The target is a minor capsid protein from Enterococcus, possibly a single domain of it.

Target sequence: MDLIDRIKDSVNTLSLPVKLTKGVLIAGKESLVIYPLAGSKVSQSYMDGAKDANINLEIAMSSKDGSLLENTLWQVQDYLDMLDDVPSSDGSYQFNHIEVTSKPYIAKLDETGWLVFMLTFQVNVTTKEEKAKWLKN

Starting nanobody, numbered sequentially along the chain: EVQLVESGGGVVQPGGSLRLSCAASGSISGFRIGAWYRQAPGKQRELVALIYGGGSTESADSVKGRFTISRVNAKDTVYLQMNSLRPEDTALYYCYMFASSGGTLDDYWGQGTLVTVSS

Predicted structure:
Amino acid sequence: MDLIDRIKDSVNTLSLPVKLTKGVLIAGKESLVIYPLAGSKVSQSYMDGAKDANINLEIAMSSKDGSLLENTLWQVQDYLDMLDDVPSSDGSYQFNHIEVTSKPYIAKLDETGWLVFMLTFQVNVTTKEEKAKWLKN
Amino acid sequence: EVQLVESGGGVVQPGGSLRLSCAASGSISGFRIGAWYRQAPGKQRELVALIYGGGSTESADSVKGRFTISRVNAKDTVYLQMNSLRPEDTALYYCYMFASSGGTLDDYWGQGTLVTVSS
Repeated sequence: MDLIDRIKDSVNTLSLPVKLTKGVLIAGKESLVIYPLAGSKVSQSYMDGAKDANINLEIAMSSKDGSLLENTLWQVQDYLDMLDDVPSSDGSYQFNHIEVTSKPYIAKLDETGWLVFMLTFQVNVTTKEEKAKWLKN
Repeated sequence: EVQLVESGGGVVQPGGSLRLSCAASGSISGFRIGAWYRQAPGKQRELVALIYGGGSTESADSVKGRFTISRVNAKDTVYLQMNSLRPEDTALYYCYMFASSGGTLDDYWGQGTLVTVSS
């Protein structure tokens, strides 16, 4: 399922001061990352094998500049609130909707002045079990 | 306060297997990412494999098909199953977690466990 890559590419159209990448925050470097959270689950199953799922995602940013963090993540949050489609490039999912579940907040402050801000959101998608299994092969 | 404790390192012959374990000594309330890194002498530390809180995994191309990262849902423990070991896998292996403990999100590193692959 290419959902995270499609969201990453969509958010990167915003001309952000730091590019959004998949992966982990890099200690001592300004970075902006996206990754999946636990708690993603199937919300509905259909007789043709299609499933609706809620996919929990988090965007995190690290910097020493609190204003940069705030401005960047609120810009991303506002964009996600307005986003009405994120189509798959390989048909592995159908996008239904997106909901910001936690607005930007301070998650970490260390003694050296590095801050981590986060926002969380949920994407509802439809997948077919047989199609997704095919794509993993 | 959380400490990561690695175990399972040792000396093994080429083609052998080892399973590394990483246990958190405290309570993890918000697991985001677990990973194994390695550092061979004279080289930079490199990512070997990672597991996200959602259960999906990624691994370095050099270990794909041979190493598997996993996590037990009910435990704060991350594993690395290492099969078909080669001399070039010789390194100090570090556990990493990005997680919340007591409401505070932080990076946690283990002290490392040595893996030596030699005849």

Every structure and outcome here reflects a computer prediction of the interface, and none comes from an experiment.

## Mutant 1

Arg32Leu + Gly54Asn ranks far lower than the starting design. The binder's Arg32, in CDR1, lies against the target's Tyr35 and forms a salt bridge with its Glu58, while Gly54 in CDR2 only grazes target residues Pro36 to Ala38. The mutant cannot be placed reliably on the target. Leucine has no charge to offer the glutamate, a plausible cause, although Asn54 may contribute.

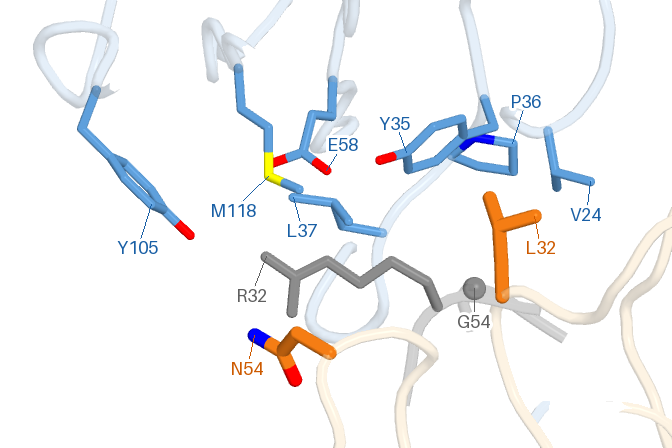
Arg32Leu + Gly54Asn near the target's Tyr35, Pro36 and Glu58, with old side chains gray, new ones orange and target residues blue. These views use one predicted model apiece and draw its polar contacts as dashes; the text goes by what most predictions agree on, which may be fewer bonds.

## Mutant 2

Phe98Gly + Asp107Phe is predicted to bind much worse. Both mutations fall in CDR3, where Phe98 covers the target's hydrophobic Leu25 and Met118, and Asp107 pairs with its Lys108. The mutant gives up both the ring and the charge, and no dependable binding mode emerges.

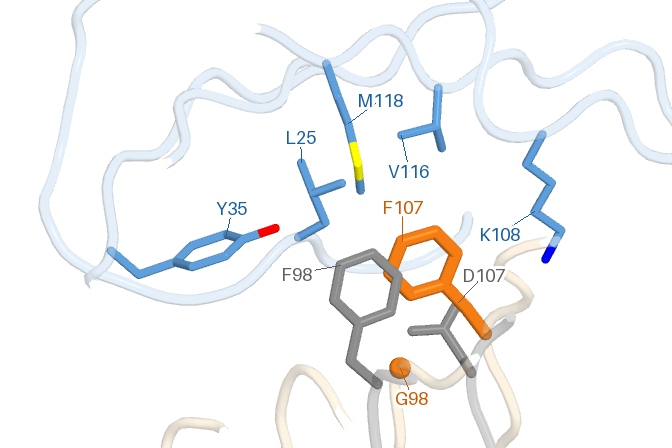
Phe98Gly + Asp107Phe with the target's Leu25, Lys108 and Met118.

## Mutant 3

Arg32Leu + Phe98Asn also scores far below the starting design, and its position on the target is uncertain. The salt bridge to the target's Glu58 is again impossible, and a small polar amide is probably a poor substitute for a ring against its Leu25 and Met118.

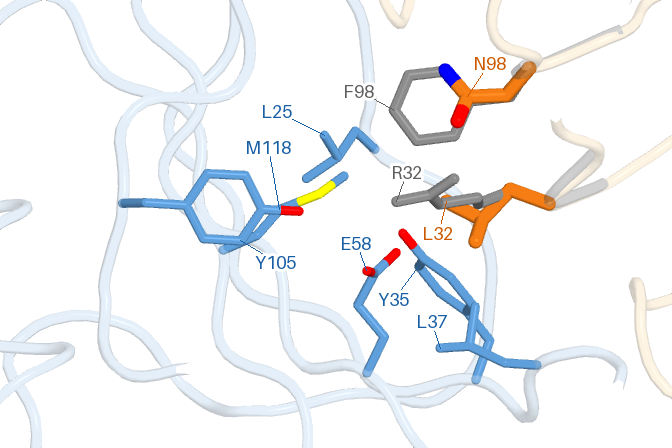
Arg32Leu + Phe98Asn, overlaid on the earlier design's pose, with the target's Leu25, Tyr35, Glu58 and Met118.

## Mutant 4

With Leu105Ser + Asp106Ser, the ranking drops steeply. In CDR3, Leu105 rests on the target's Ala107 and Met118, and Asp106 forms a salt bridge with its Lys108. Serine supplies neither hydrophobic bulk nor charge, which may be why the prediction settles on no clear arrangement.

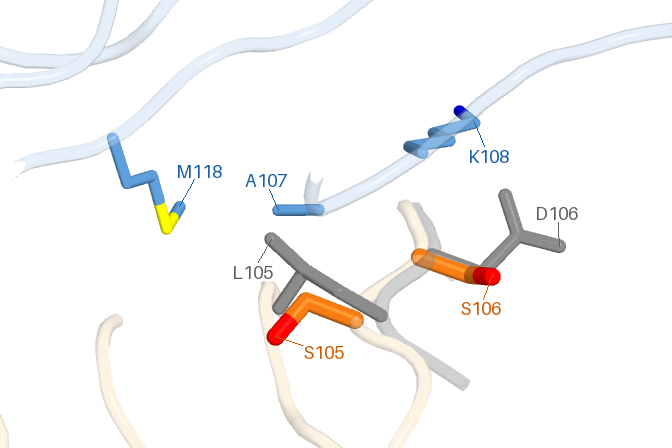
Leu105Ser + Asp106Ser, overlaid on the earlier design's pose, with the target's Ala107, Lys108 and Met118.

## Mutant 5

Ile33Leu + Ser56Gln ranks about level with the starting design, which stays the best so far. In CDR1, Ile33 touches the target's Val24 and Tyr35, whereas leucine keeps only Val24. In CDR2, serine and glutamine alike just brush the target's Pro36. Contact between residue 33 and that tyrosine therefore looks dispensable.

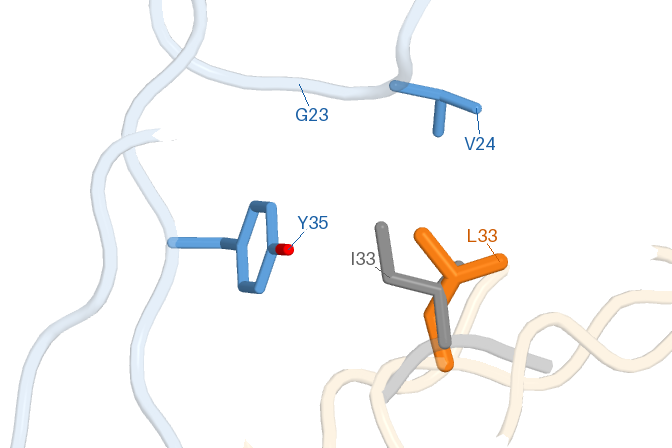
Ile33Leu beside the target's Val24 and Tyr35.

## Mutant 6

Leu105Phe + Asp107Gly is predicted to bind far better and becomes the best design so far. Phe105 keeps the leucine's contacts with the target's Ala107 and Met118, and its backbone now hydrogen bonds to the backbone of that alanine. Gly107 gives up the salt bridge to the target's Lys108 and sits lightly by its Ala27.

Elsewhere, the binder's Leu50 and Tyr96 gain contact with the target's Val24, and Arg32 lies closer against the target's Glu58. A broader ring and a flexible glycine may together let the binder seat more snugly, but their contributions cannot be separated.

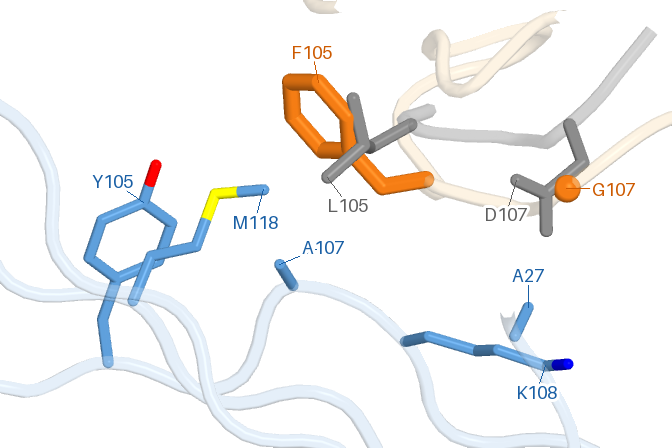
Leu105Phe + Asp107Gly with the target's Ala27, Ala107, Lys108 and Met118.

## Mutant 7

Ile33Ala + Gly54Ala scores above mutant 6, and both mutations are carried forward with Phe105 and Gly107. Residue 33, which by now reaches the target's Val24, Leu25 and Tyr35, retains only Val24 as alanine. Ala54 turns a glancing contact into real packing against the target's Pro36 and Leu37. The binder's own Glu58, in CDR2, also gains a salt bridge to the target's Lys22. The added methyl may fill a small gap, the trimmed side chain may ease the fit, or both.

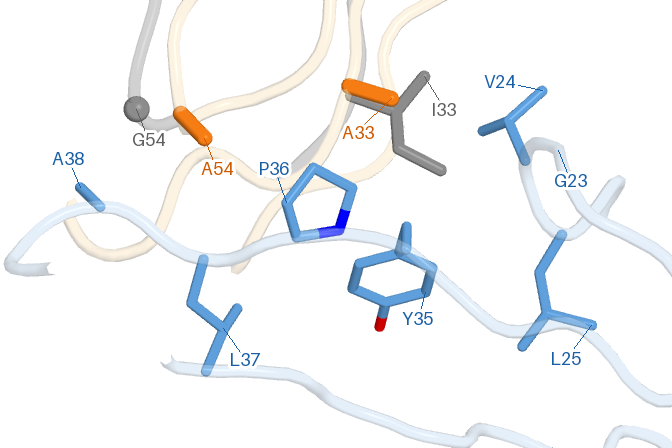
Ile33Ala + Gly54Ala with the target's Val24, Tyr35, Pro36 and Leu37.

## Mutant 8

Tyr96Ala + Gly107Pro falls far below the best design so far, now mutant 7, and yields no trustworthy complex. Tyr96 in CDR3 lies along the target's Val24, Leu25 and Ile26 and hydrogen bonds to the backbone of its Leu25 and Ala27. Alanine is too short to replace this grip, and proline may also constrain the binder's loop.

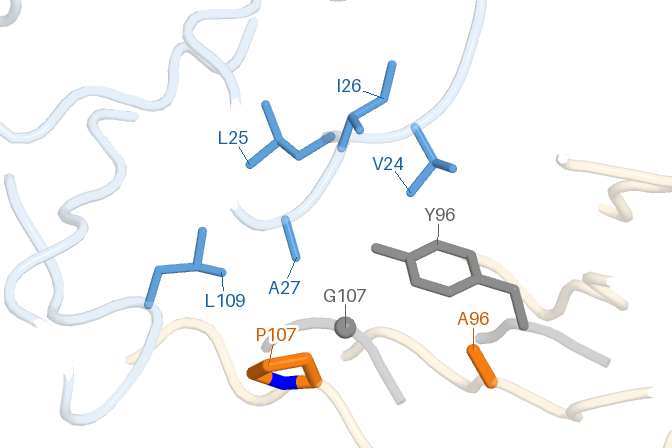
Tyr96Ala + Gly107Pro beside target residues Val24 to Ala27.

## Mutant 9

For Ala33Leu + Gly107Glu, predicted binding is much weaker, with no well-defined placement. Both mutations enlarge small residues, one facing the target's Val24 and the other its Ala27. Leu33 is tolerated in mutant 5, so suspicion leans toward the glutamate, though the surrounding binder has since changed.

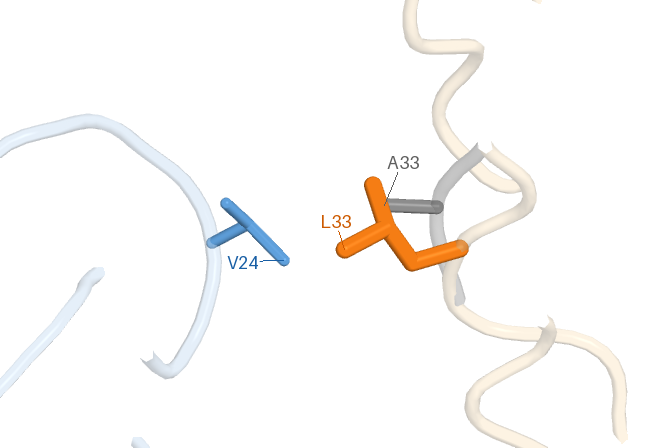
Ala33Leu next to the target's Val24.

## Mutant 10

Tyr96Thr + Asp106Tyr ranks far lower than the best design so far. Thr96 hardly reaches the target's Val24 and loses the tyrosine's hydrogen bonds. Tyr106 trades the salt bridge with the target's Lys108 for packing against its Leu109 and Asp110, ending an awkward approach between two aspartates.

Phe98 picks up the target's Tyr35, but Phe105 loses its backbone hydrogen bond, and Leu50 and Tyr52 slip from the target's Val24 and Gly23, respectively. The new contacts apparently cannot make up for such widespread loosening.

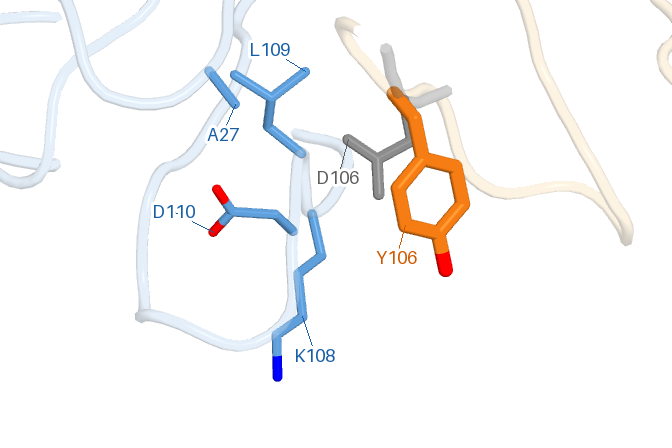
Asp106Tyr with the target's Lys108, Leu109 and Asp110.

## Mutant 11

Ala54Phe + Phe98Trp is predicted to bind much worse. Phe54 keeps the target's Pro36 but exchanges its Leu37 for Ala38 and Trp134. Trp98 retains the target's Leu25 and Met118, adds its Val24, Tyr35 and Val116, and hydrogen bonds to that tyrosine. These richer contacts do not explain the drop, a reminder that touching more of the target need not mean fitting it better.

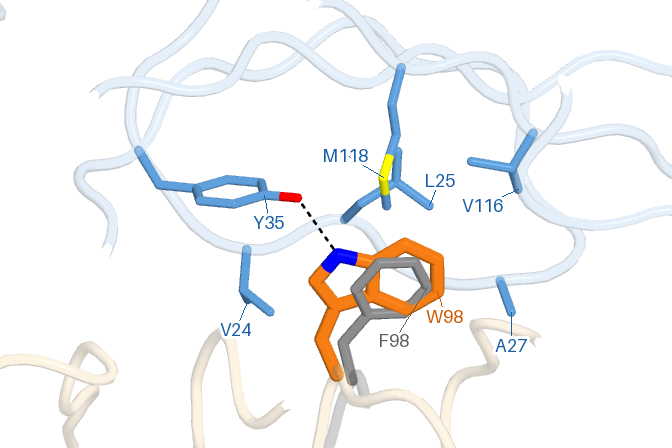
Phe98Trp among the target's Val24, Leu25, Tyr35, Val116 and Met118.

## Mutant 12

Gly53Tyr + Phe98Leu scores far below the best design so far, and the prediction finds no convincing fit. Gly53 in CDR2 skims the target's Ala38, where a tyrosine may lack room. Leucine stays hydrophobic but offers less surface than Phe98 to the target's Leu25 and Met118.

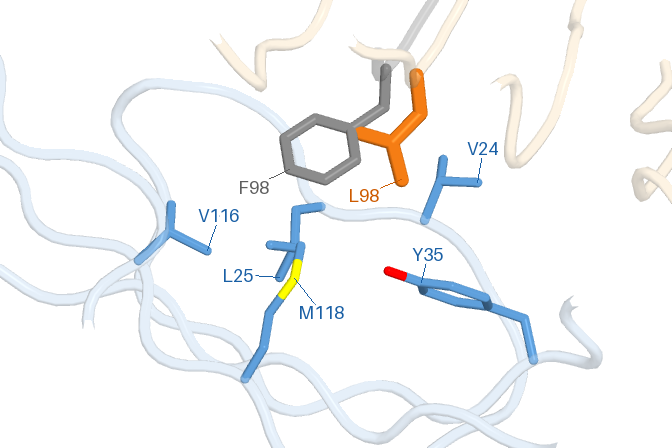
Phe98Leu near the target's Leu25 and Met118.

## Mutant 13

Leu50Met + Gly107Asn ranks much lower, again without a reliable placement. Leu50 in CDR2 fits against the target's Gly23 and Val24, and the longer, more flexible methionine may suit that spot less well. Alternatively, asparagine may disturb a loop shape that Gly107 allows.

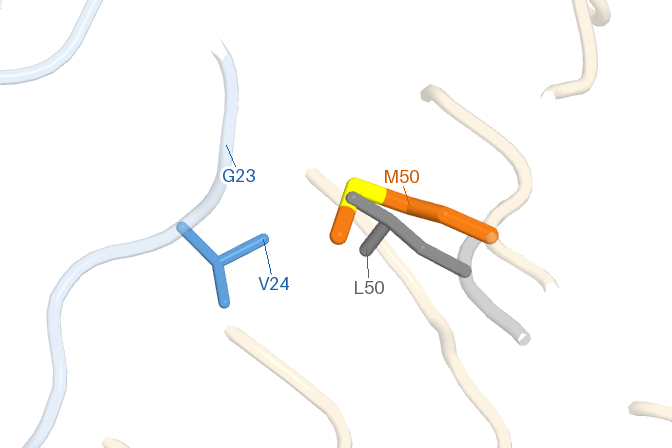
Leu50Met beside the target's Gly23 and Val24.

## Mutant 14

Phe98Leu + Gly103Tyr brings a large fall in predicted binding. Leu98 touches the target's Val24, Leu25 and Tyr35 but no longer its Met118. Gly103 in CDR3 grazes the target's Ala107, while Tyr103 finds no lasting partner. The binder's Tyr52 also loses the target's Gly23. Leucine may be too small to span the patch that phenylalanine covers, though Tyr103 could share the blame.

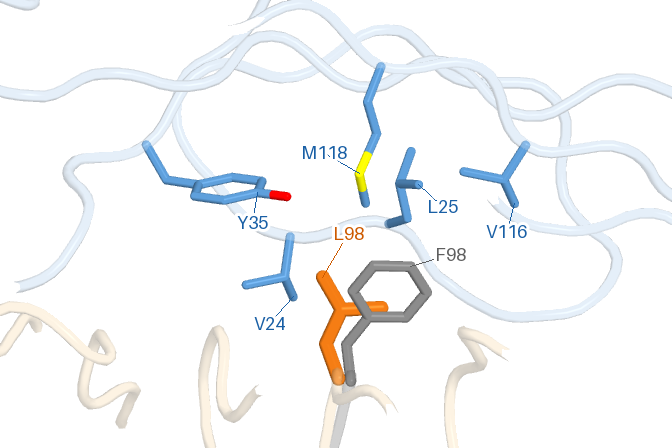
Phe98Leu with the target's Val24, Leu25, Tyr35 and Met118.

## Mutant 15

Ser56Lys + Gly103Leu lands far below the best design so far. Where Ser56 brushes the target's Pro36, lysine brings a positive charge close to the target's Lys22, which probably repels it. Leu103 makes no more of the target's Ala107 than glycine does, and the binder's Phe105 loses its packing against that alanine.

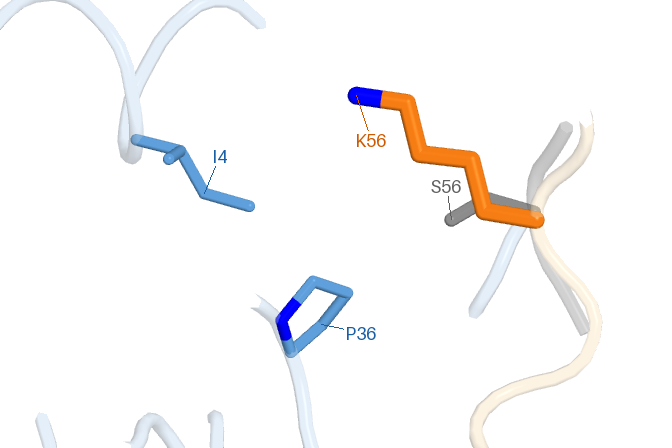
Ser56Lys with the target's Ile4 and Pro36.

## Mutant 16

Phe105Tyr + Gly107Arg is predicted to bind far worse, with no credible docked arrangement. Tyrosine adds a polar hydroxyl to a ring that lies against the target's nonpolar Ala107 and Met118. Arginine puts bulk and charge where the binder's glycine passes the target's Ala27. Either could upset the fit of CDR3.

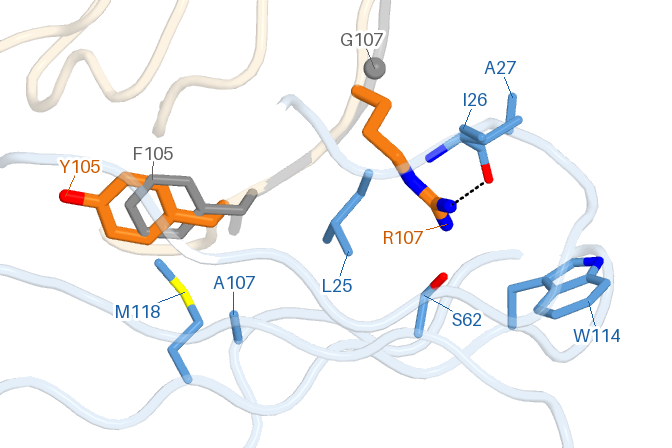
Phe105Tyr + Gly107Arg with the target's Ala27, Ala107 and Met118.

## Mutant 17

Ala33Val + Ala54Phe scores far below the best design so far. Val33 keeps the contact with the target's Val24, while Phe54 again leaves its Leu37 for Ala38 and Trp134. Mutants 11 and 17 share Phe54 and both fare badly, making it the likelier cause, although the contacts show no obvious fault.

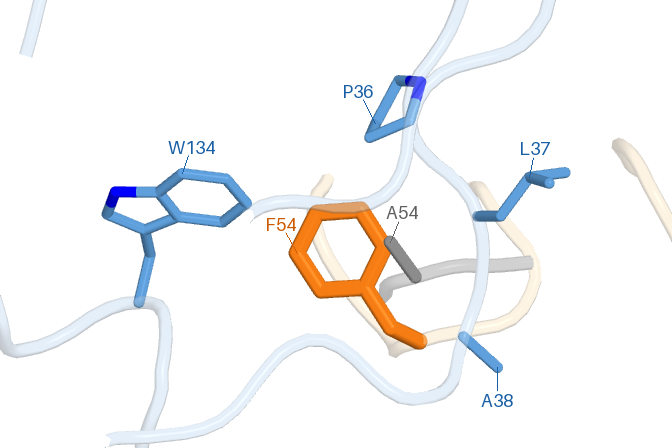
Ala54Phe with the target's Pro36, Leu37, Ala38 and Trp134.

## Mutant 18

Ala54Ser + Gly107Ala ranks far lower too. The more polar Ser54 holds the target's Pro36 but loses its Leu37, and the binder's new Ala107 presses against the target's Ala27. Leu50 and Tyr52 both lose the target's Gly23, and the salt bridge from the binder's Glu58 to the target's Lys22 disappears. Even these small additions seem enough to shift the binder.

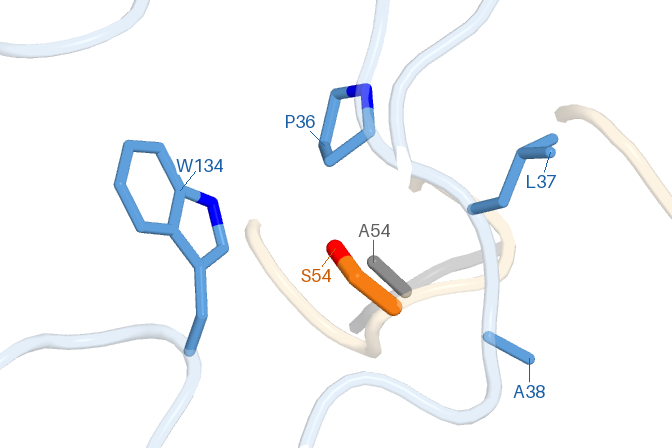
Ala54Ser near the target's Pro36 and Leu37.

## What the target favors

The best design overall is mutant 7, carrying Ile33Ala + Gly54Ala + Leu105Phe + Asp107Gly. It ranks far above the starting design, and its interface is predicted with confidence.

Final sequence: EVQLVESGGGVVQPGGSLRLSCAASGSISGFRAGAWYRQAPGKQRELVALIYGAGSTESADSVKGRFTISRVNAKDTVYLQMNSLRPEDTALYYCYMFASSGGTFDGYWGQGTLVTVSS

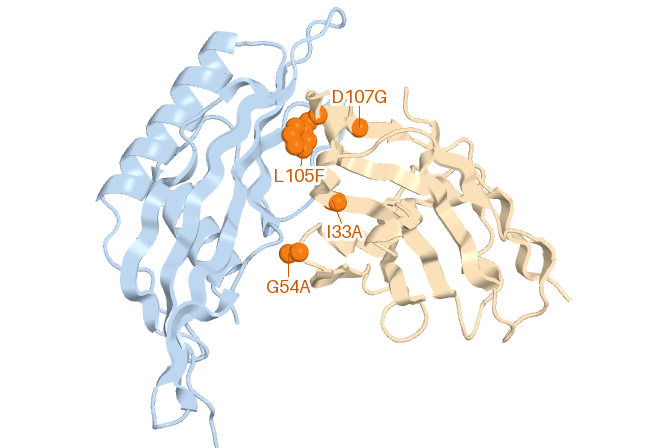
The final complex, with the target pale blue, the binder pale orange and side chains that differ from the start as orange spheres.

The predictions favor an aromatic core in CDR3. Tyr96 lies along the target's Val24 to Ile26 loop and hydrogen bonds to the backbone there. Phe98 covers the target's Leu25 and Met118, and Phe105 meets its Met118 and Ala107, adding a backbone hydrogen bond. Around this core, the binder's Leu50, Tyr52 and framework Trp109 provide hydrophobic cover for the same target loop, with Tyr52 also reaching the target's Tyr35 and Pro36.

Complementary charges complete the interface: binder Arg32 with target Glu58, binder Glu58 with target Lys22, and binder Asp106 with target Lys108. Elsewhere the predictions favor small binder residues, with alanine at 33 facing the target's Val24, alanine at 54 against its Pro36 and Leu37, and glycine at 107.

They disfavor replacing the core aromatics, enlarging the binder's Gly53, Ala54, Gly103 or Gly107, and placing a positive charge near the target's Lys22. Because every mutant changes two residues, these preferences are inferences, firmest where different pairings point the same way, as at binder positions 54, 96, 98 and 107.